Editing an antibody against a polyketide cyclase/dehydrase

The starting design is an antibody Fv whose heavy-chain and light-chain loops sit across a helix of a polyketide cyclase/dehydrase from Pseudomonadota and reach into the loops beside it. All structures and binding effects here are computed, and none has been tested experimentally.

Target: MTEVSTSIEISASADKVWAIIGGFDNLPQWLNLIRTSTLEDGGRVRRLEAVGGALIVERLLSFDEAERRFSYSHLEAPDPVTDYVSEMRVSPLDEGRCTVVWACRFTPVSVSEAEAIAHFDGIYSVGLHALKALVEG

Starting design: VH: QVQLVQSGAEVKKPGASVKVSCKASGYTFKHYMFHWVRQAPGQGLEWMGRIIPEDGHPKYAPRLQDRVTMTRDTSTSTVYMELSSLRSEDTAVYYCARTDLWDVIRSMYWGQGTTVTVSS VL: DVVMTQSPLSLPVTLGQPASISCKSSQSQPFYLLSRLLNWFQQRPGQSPRRLIYEASKRDSGVPDRFSGSGSGTDFTLKISRVEAEDVGVYYCMQMYYFSSTFGQGTRLEIK

Backbone model:
């Protein structure tokens, strides 16, 4: 089981950041890789259209508003991995700063562990930096 | 209009180091990712690495990671590429290029290039 | 560890005639998302590269309609419907990952 964890500090309150990333269908607002998101199955599934037209379907596994975190898995994805589970969480550092963690675990399929790590770390790192730029303005 | 202005040409001896600068004009330097690309005479383009100026974390091409260092100075909106232990094969034009972190699709700008000549 | 292979490497063309340049990835990307981040660049003699096409098929600002891109997965094509004298130069495809990028070897377009 391979693990990836990426984090960033943002000069904004945890609540301000959570207002953006805590909506399960809100990816297109802050992650430009995702063009559209549509909720299904009572809001527990998100159907994503990525840049280039690829389809990703993800199921919400857990959601904790008080702790500002949620986790999800793949129902359908082009990524060469199985048993994918991901988590996002926002933790306050103080009233004007927070840490965002985006992490996952998975088993690579037909790709090396190093390539799979670089893949998710790349997406998470660029995505979190874009989020920081968006929030801090 | 956004511009990338690079430092002037350099002549170096083998074993030396070179540091090329790339100054960006614009209001939101932290909203971009900067790349360094080089081109040896008569050769194609080679990606060297990139840096996100917001926190200064670079990623380097594996072939160069032992010799390249990329840094930035947010107060002057400038990114730097330093290549050490120069060889004649490092003779090239060195370009900086900019992509938008938020929208890598819509804009990409290149600097004018910096010629580095390594001669023995 | 992706290699982008262009063909042809040298392309002499008569003015006004079409041109076509192929770019192939050595393997499927682990991310199908990134296969559509294929760019095409033009480098005129003595100039910095200029992006022509992004997302495999979208023209960058100010690029003439005679340039078009197509393809997906591992196979991509740049076409020029009618070559003009100003089109002389080297054309590169580039597969972009958010953490790294890879260029093709280039295709030198010349007027016969």
């Amino acid at each position: 089981m391979t693990e990836v964890s990426t984090s960033i500090e943002i000069s904004a309150s945890a609540d301000k950041v959570w207002a953006i990333i805590g909506g399960f269908d809100n990816l297109p607002q802050w992650l430009n890789l995702i063009r559209t998101s549509t909720l299904e199955d009572g809001g527990r599934v998100r159907r994503l259209e990525a840049v280039g037209g690829a389809l990703i379907v993800e199921r919400l596994l857990s959601f904790d508003e008080a702790e500002r975190r949620f986790s999800y898995s793949h129902l359908e994805a082009p990524d060469p991995v199985t048993d994918y589970v991901s988590e996002m969480r926002v933790s306050p550092l103080d009233e004007g700063r927070c840490t965002v963690v985006w992490a996952c675990r998975f088993t690579p399929v037909s790709v090396s562990e190093a390539e799979a790590i670089a893949h998710f770390d790349g997406i998470y790192s660029v995505g979190l930096h874009a989020l920081k730029a968006l929030v801090e303005g | 209009q956004v511009q990338l202005v690079q430092s002037g040409a350099e002549v170096k001896k083998p074993g030396a180091s070179v540091k090329v600068s790339c100054k960006a004009s614009g209001y939101t330097f932290k909203h971009y990712m900067f790349h360094w690309v080089r081109q040896a005479p008569g050769q194609g383009l080679e990606w060297m690495g990139r840096i996100i100026p917001e926190d200064g974390h670079p990623k380097y091409a594996p072939r160069l990671q032992d010799r390249v260092t990329m840094t930035r100075d947010t107060s002057t909106s400038t990114v730097y590429m330093e290549l050490s232990s120069l060889r004649s094969e490092d003779t090239a034009v060195y370009y900086c290029a900019r992509t938008d972190l938020w929208d890598v699709i819509r804009s990409m700008y290149w600097g004018q290039g910096t010629t580095v000549t390594v001669s023995s | 560890d992706v290699v982008m292979t262009q063909s042809p490497l040298s392309l002499p063309v008569t003015l006004g005639q079409p041109a076509s340049i192929s770019c192939k990835s050595s393997q499927s990307q682990p991310f199908y998302l990134l296969s559509r981040l294929l760019n095409w660049f033009q480098q005129r003699p003595g100039q910095s590269p200029r992006r022509l096409i992004y997302e495999a098929s979208k023209r960058d600002s100010g690029v003439p309609d005679r340039f078009s891109g197509s393809g997906s997965g591992t196979d991509f094509t740049l076409k020029i419907s009618r070559v003009e004298a100003e089109d002389v130069g080297v054309y590169y495809c580039m597969q972009m990952y958010y953490f790294s990028s890879t260029f093709g070897q280039g295709t030198r377009l010349e007027i016969k």

Numbering runs sequentially along each chain, without an antibody scheme. The heavy chain gathers around target Val126, His129, Lys132 and Ala133. The light chain meets the helix further back, around target His119, and covers neighboring Leu33, Val51 and Pro78 to Pro80. This design is the current lead until a variant improves on it.

True or false: light-chain Y98P binds about as well as the current lead? True, by prediction. In CDR-L3, Tyr98 rests against target Leu33 and Val126, whereas proline finds no lasting partner. Light-chain Leu33 also leaves target Ala50, but heavy-chain Ile105 picks up target Leu33, which may compensate. The edit is not kept.

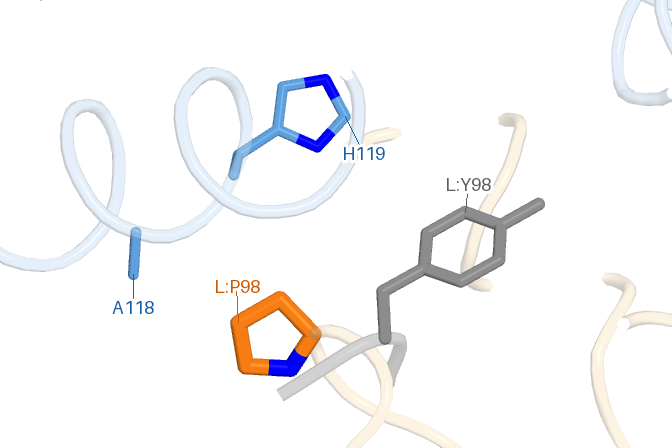
Light-chain Y98P near target Ala118 and His119, with the old binder laid onto the new pose, the old side chain gray, the new one orange and target residues blue. Throughout, dashed lines are the polar contacts of just the one model drawn; only those that persist from model to model count as bonds in the text.

Is heavy-chain D55N a neutral change? No, it is predicted to be highly detrimental. Asp55 in CDR-H2 hydrogen-bonds to target His129, and with asparagine the antibody cannot be placed reliably. The two side chains are nearly the same size, which suggests that the negative charge matters.

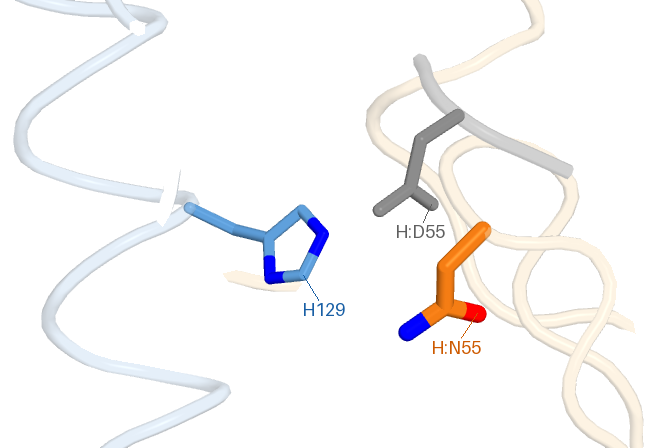
Heavy-chain D55N beside target His129.

How does light-chain F31L look for binding? Poor: predicted binding deteriorates. Phe31 in CDR-L1 lies against target Asp79 and His119. Leucine keeps His119 and trades Asp79 for Pro80 and Glu115, while light-chain Leu33 loses target Ala50. A flat ring may fit this surface better than a branched side chain.

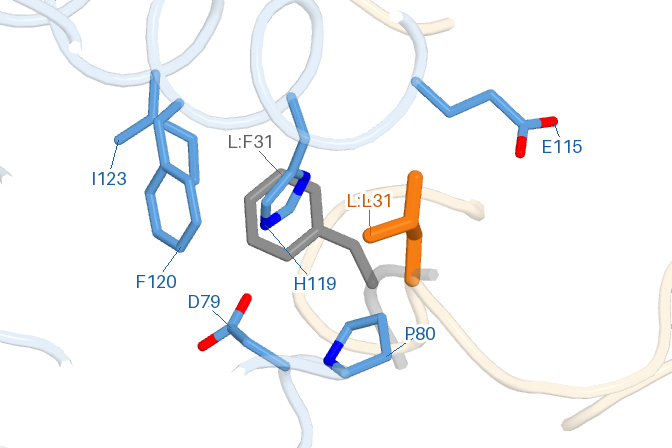
Light-chain F31L among target Asp79, Pro80, Glu115, His119, Phe120 and Ile123.

Is binding impaired by heavy-chain D55S? Yes, severely, in the model. Where aspartate bonds to target His129, serine leaves the whole binding arrangement uncertain. Serine and asparagine can both form hydrogen bonds, so polarity alone seems a poor substitute for the carboxylate.

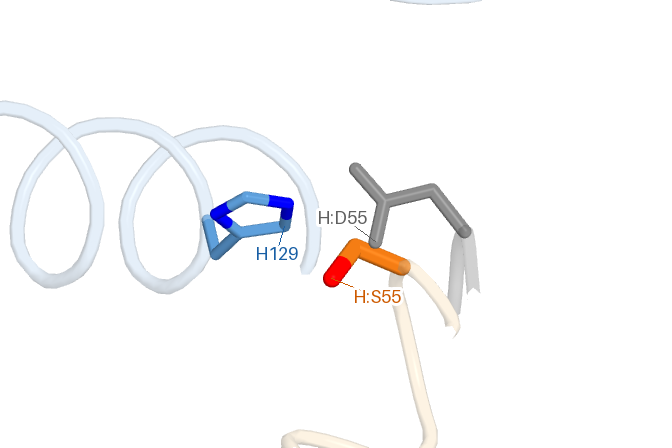
Heavy-chain D55S beside target His129.

Should light-chain Y32N go into affinity maturation? It is optional, as predicted binding is about the same. Tyr32 in CDR-L1 leans on target Pro78, which asparagine only grazes, and light-chain Leu34 gains contact with target His119. The tyrosine ring appears dispensable, though the current lead keeps it.

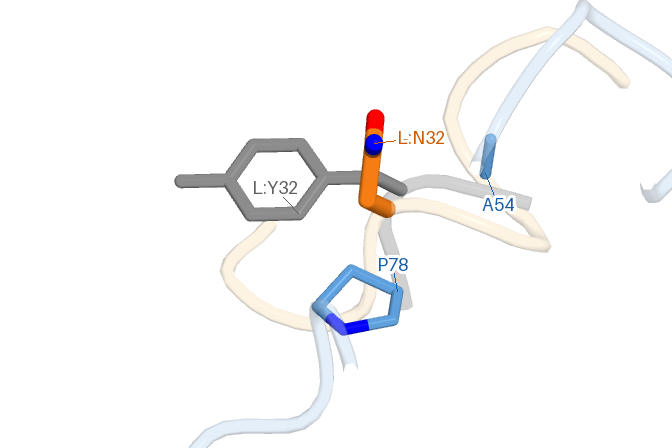
Light-chain Y32N near target Ala54 and Pro78.

True or false: light-chain Y32L and the current lead bind about equally? True, as modeled. Leucine preserves the contact with target Pro78, while light-chain Leu34 gains target His119 and light-chain Leu33 loses target Ala50. The position seems tolerant of quite different side chains, and the current lead stays.

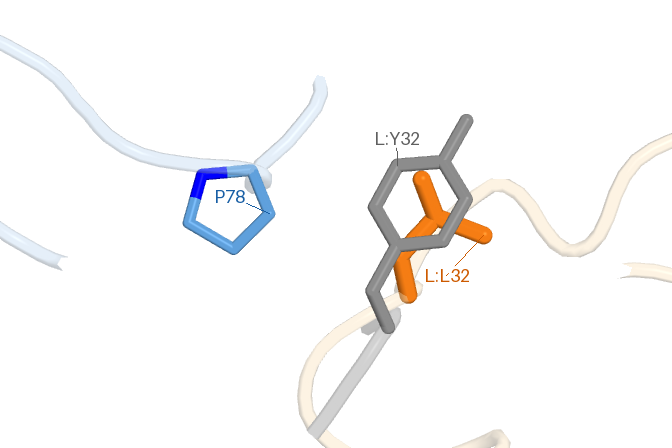
Light-chain Y32L beside target Pro78.

Is light-chain F31K neutral for binding? No, the predicted loss is large. Phenylalanine's packing against target Asp79 and His119 gives way to a complex with no dependable geometry. Despite the acidic residues nearby, a flexible, charged lysine seems to replace the ring even less well than leucine does.

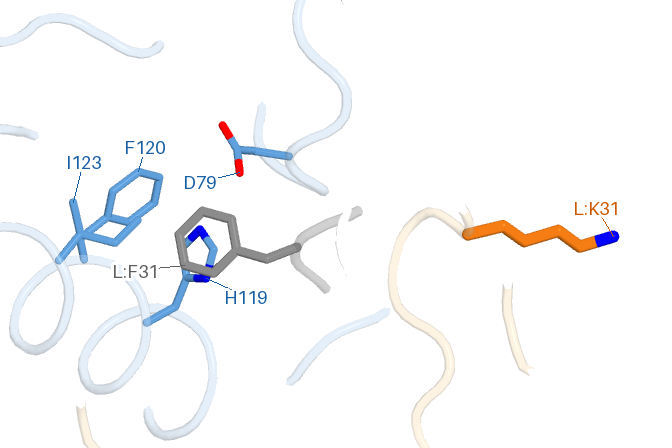
Light-chain F31K laid onto the earlier design's pose, with target Asp79, His119, Phe120 and Ile123.

How does heavy-chain L101T look? Unfavorable, with weaker computed binding. Either side chain touches target His129 from CDR-H3, but heavy-chain Lys59 loses its salt bridge to target Asp121, and light-chain Phe99 comes off target His119. The smaller, more polar threonine may change how the antibody sits.

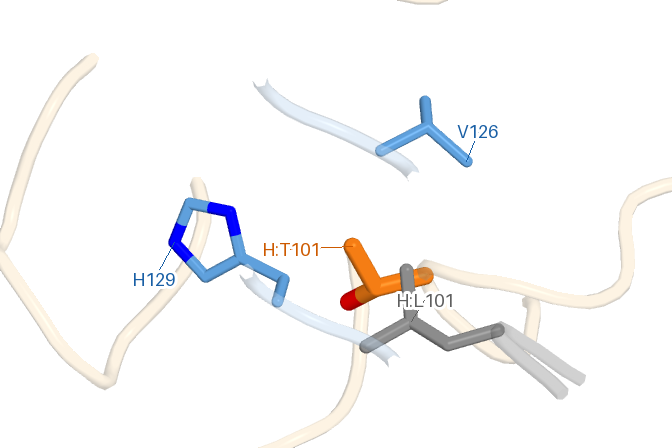
Heavy-chain L101T near target Val126 and His129.

Does heavy-chain E54V impair binding? Not at all; predicted binding is enhanced. Glu54 in CDR-H2 touches target His129 and forms a salt bridge with Lys132, but lies near the like charge of Glu136. Valine gives up the bridge and nestles against His129, Lys132 and Ala133. Relief of repulsion and added packing plausibly outweigh the loss. Elsewhere, light-chain Tyr32 gains a hydrogen bond to the backbone of target Gly52. This variant becomes the current lead.

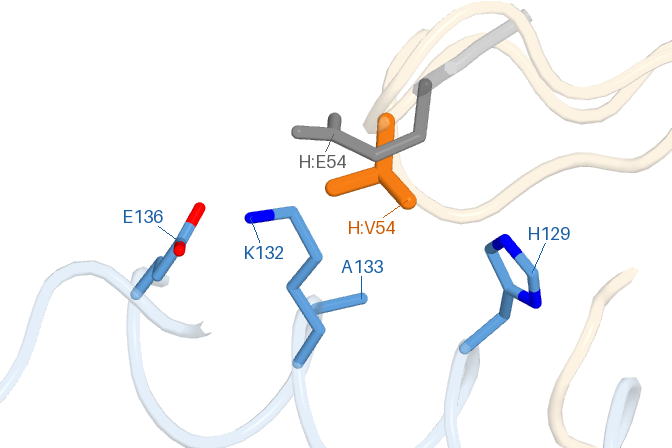
Heavy-chain E54V among target His129, Lys132, Ala133 and Glu136.

Should heavy-chain L101T + heavy-chain I105M + light-chain R36Q be carried forward? No, the combination is expected to undermine binding. In CDR-H3, position 101 exchanges packing against target His129 and Ala130 for a hydrogen bond to Asn32, while neighboring Trp102 loses its own bond to that residue. Methionine fails to hold Ile105's contacts with target Leu33 and Val51. In CDR-L1, Gln36 merely touches target Gly52, whose backbone arginine had hydrogen-bonded. L101T was unfavorable alone, but each edit's share here is unknown.

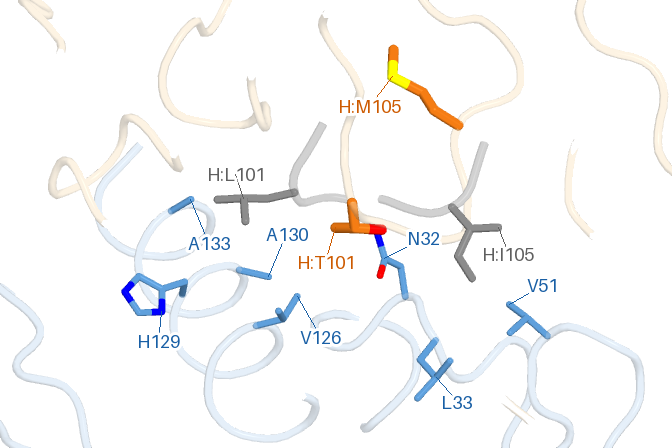
Heavy-chain L101T + I105M with target Asn32, Leu33, Val51, His129 and Ala130.

True or false: heavy-chain W102N binds about as well as the current lead? False; it is predicted to bind better. Trp102 in CDR-H3 touches target Gln29, Trp30 and Leu134 and makes a backbone hydrogen bond with Asn32. Asparagine retains only that bond, and light-chain Pro30 loses target Val111. The contacts do not explain the gain, although the bulky ring may have been awkward to accommodate. W102N joins E54V in the current lead.

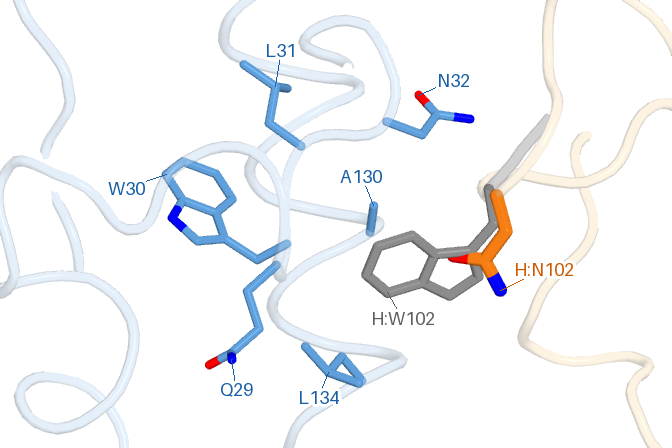
Heavy-chain W102N near target Gln29, Trp30, Asn32 and Leu134.

Is light-chain Y98F a neutral change? Yes, according to the model. Both rings contact target Leu33, Gly122, Ile123 and Val126, suggesting that the hydroxyl adds little. Light-chain Gln29 gains target Ser110, and heavy-chain Met33 loses target Val126. The edit is left out.

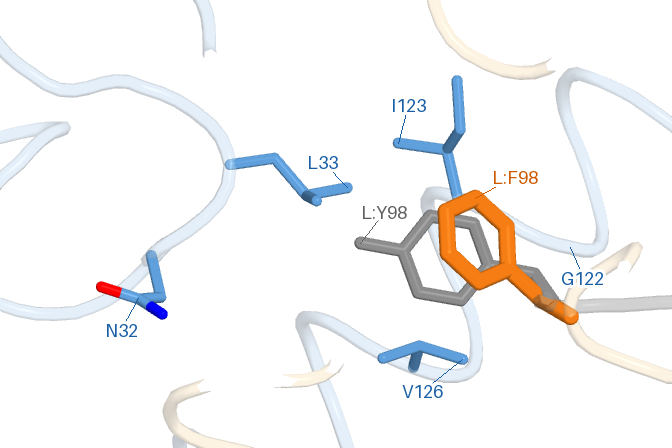
Light-chain Y98F among target Leu33, Gly122, Ile123 and Val126.

How does heavy-chain I52F + light-chain Y32W + light-chain Y98P look for binding? Very promising: predicted binding improves greatly. In CDR-H2, Phe52 keeps isoleucine's contact with target His129 and adds Val126. Light-chain Tyr32 has no stable contact in the current lead, whereas tryptophan spans target Ala50, Ala54, Pro78 and His119 and hydrogen-bonds to Asp79. Its broad ring and NH donor seem suited to this partly polar surface.

Light-chain Pro98 leaves tyrosine's hydrophobic patch for target Ala118, while its neighbors gain contacts: Tyr97 hydrogen-bonds to target His119, and Phe99 reaches target Leu33. Light-chain Phe31 gives up target Asp79 and Ala116. Y98P alone was about neutral in the starting design, and no single edit can be credited here. All three enter the current lead.

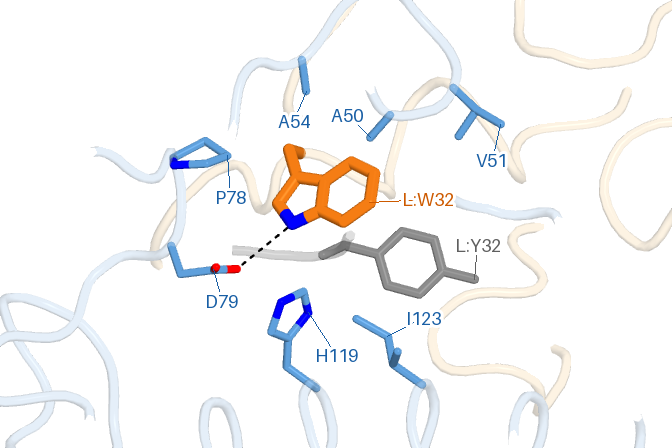
Light-chain Y32W with target Ala50, Ala54, Pro78, Asp79 and His119, the old binder laid onto the new pose.

Is binding impaired by heavy-chain V54Y? Yes, predicted binding falls sharply. Tyrosine keeps target Lys132 and hydrogen-bonds to Glu136, but abandons valine's contacts with His129 and Ala133. Heavy-chain His31 also loses its hydrogen bond to the backbone of target Ala133. The ring is probably too large to sit close to the helix, and valine stays.

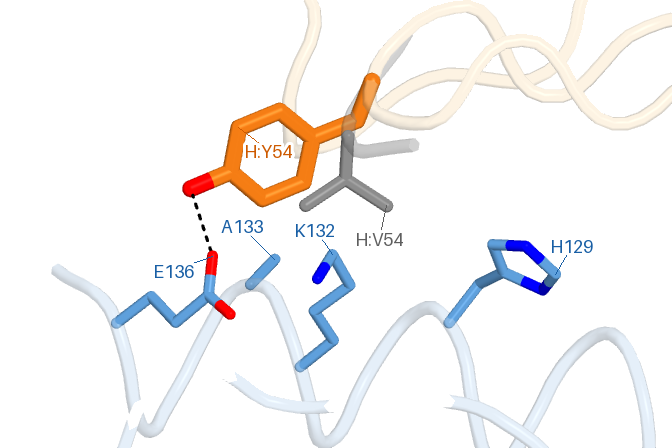
Heavy-chain V54Y among target His129, Lys132, Ala133 and Glu136.

The best design overall carries heavy-chain I52F + E54V + W102N and light-chain Y32W + Y98P. It has a confidently modeled interface and is predicted to bind far better than the start.

Final design: VH: QVQLVQSGAEVKKPGASVKVSCKASGYTFKHYMFHWVRQAPGQGLEWMGRIFPVDGHPKYAPRLQDRVTMTRDTSTSTVYMELSSLRSEDTAVYYCARTDLNDVIRSMYWGQGTTVTVSS VL: DVVMTQSPLSLPVTLGQPASISCKSSQSQPFWLLSRLLNWFQQRPGQSPRRLIYEASKRDSGVPDRFSGSGSGTDFTLKISRVEAEDVGVYYCMQMYPFSSTFGQGTRLEIK

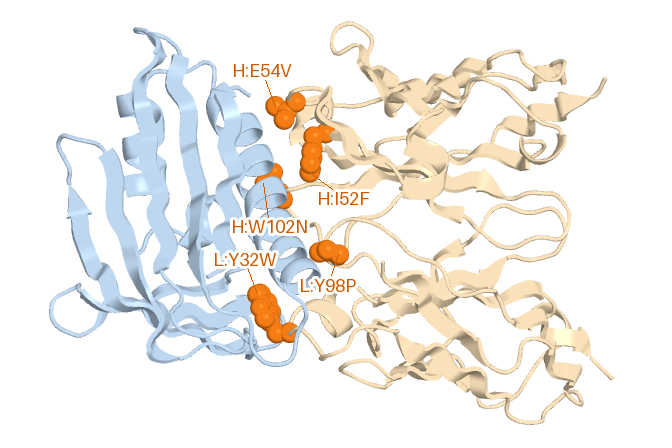
The whole final complex, with the target pale blue, the binder pale orange and side chains that differ from the start as orange spheres.

Around target His129, the predictions favor a heavy-chain carboxylate, Asp55, amid nonpolar side chains: compact Val54, Leu101 and, as part of a combination, Phe52. Heavy-chain 102 does better with small, polar asparagine than with tryptophan. Around target His119 and Pro78 to Pro80, they favor light-chain aromatics: Phe31 and, in that same combination, Trp32, with Tyr97 and Phe99 lining the helix. Light-chain 98 accepts tyrosine, phenylalanine or proline.

The predictions argue against neutralizing heavy-chain Asp55, placing glutamate or a bulky tyrosine at heavy-chain 54, shrinking heavy-chain Leu101 to threonine, or removing the ring from light-chain Phe31.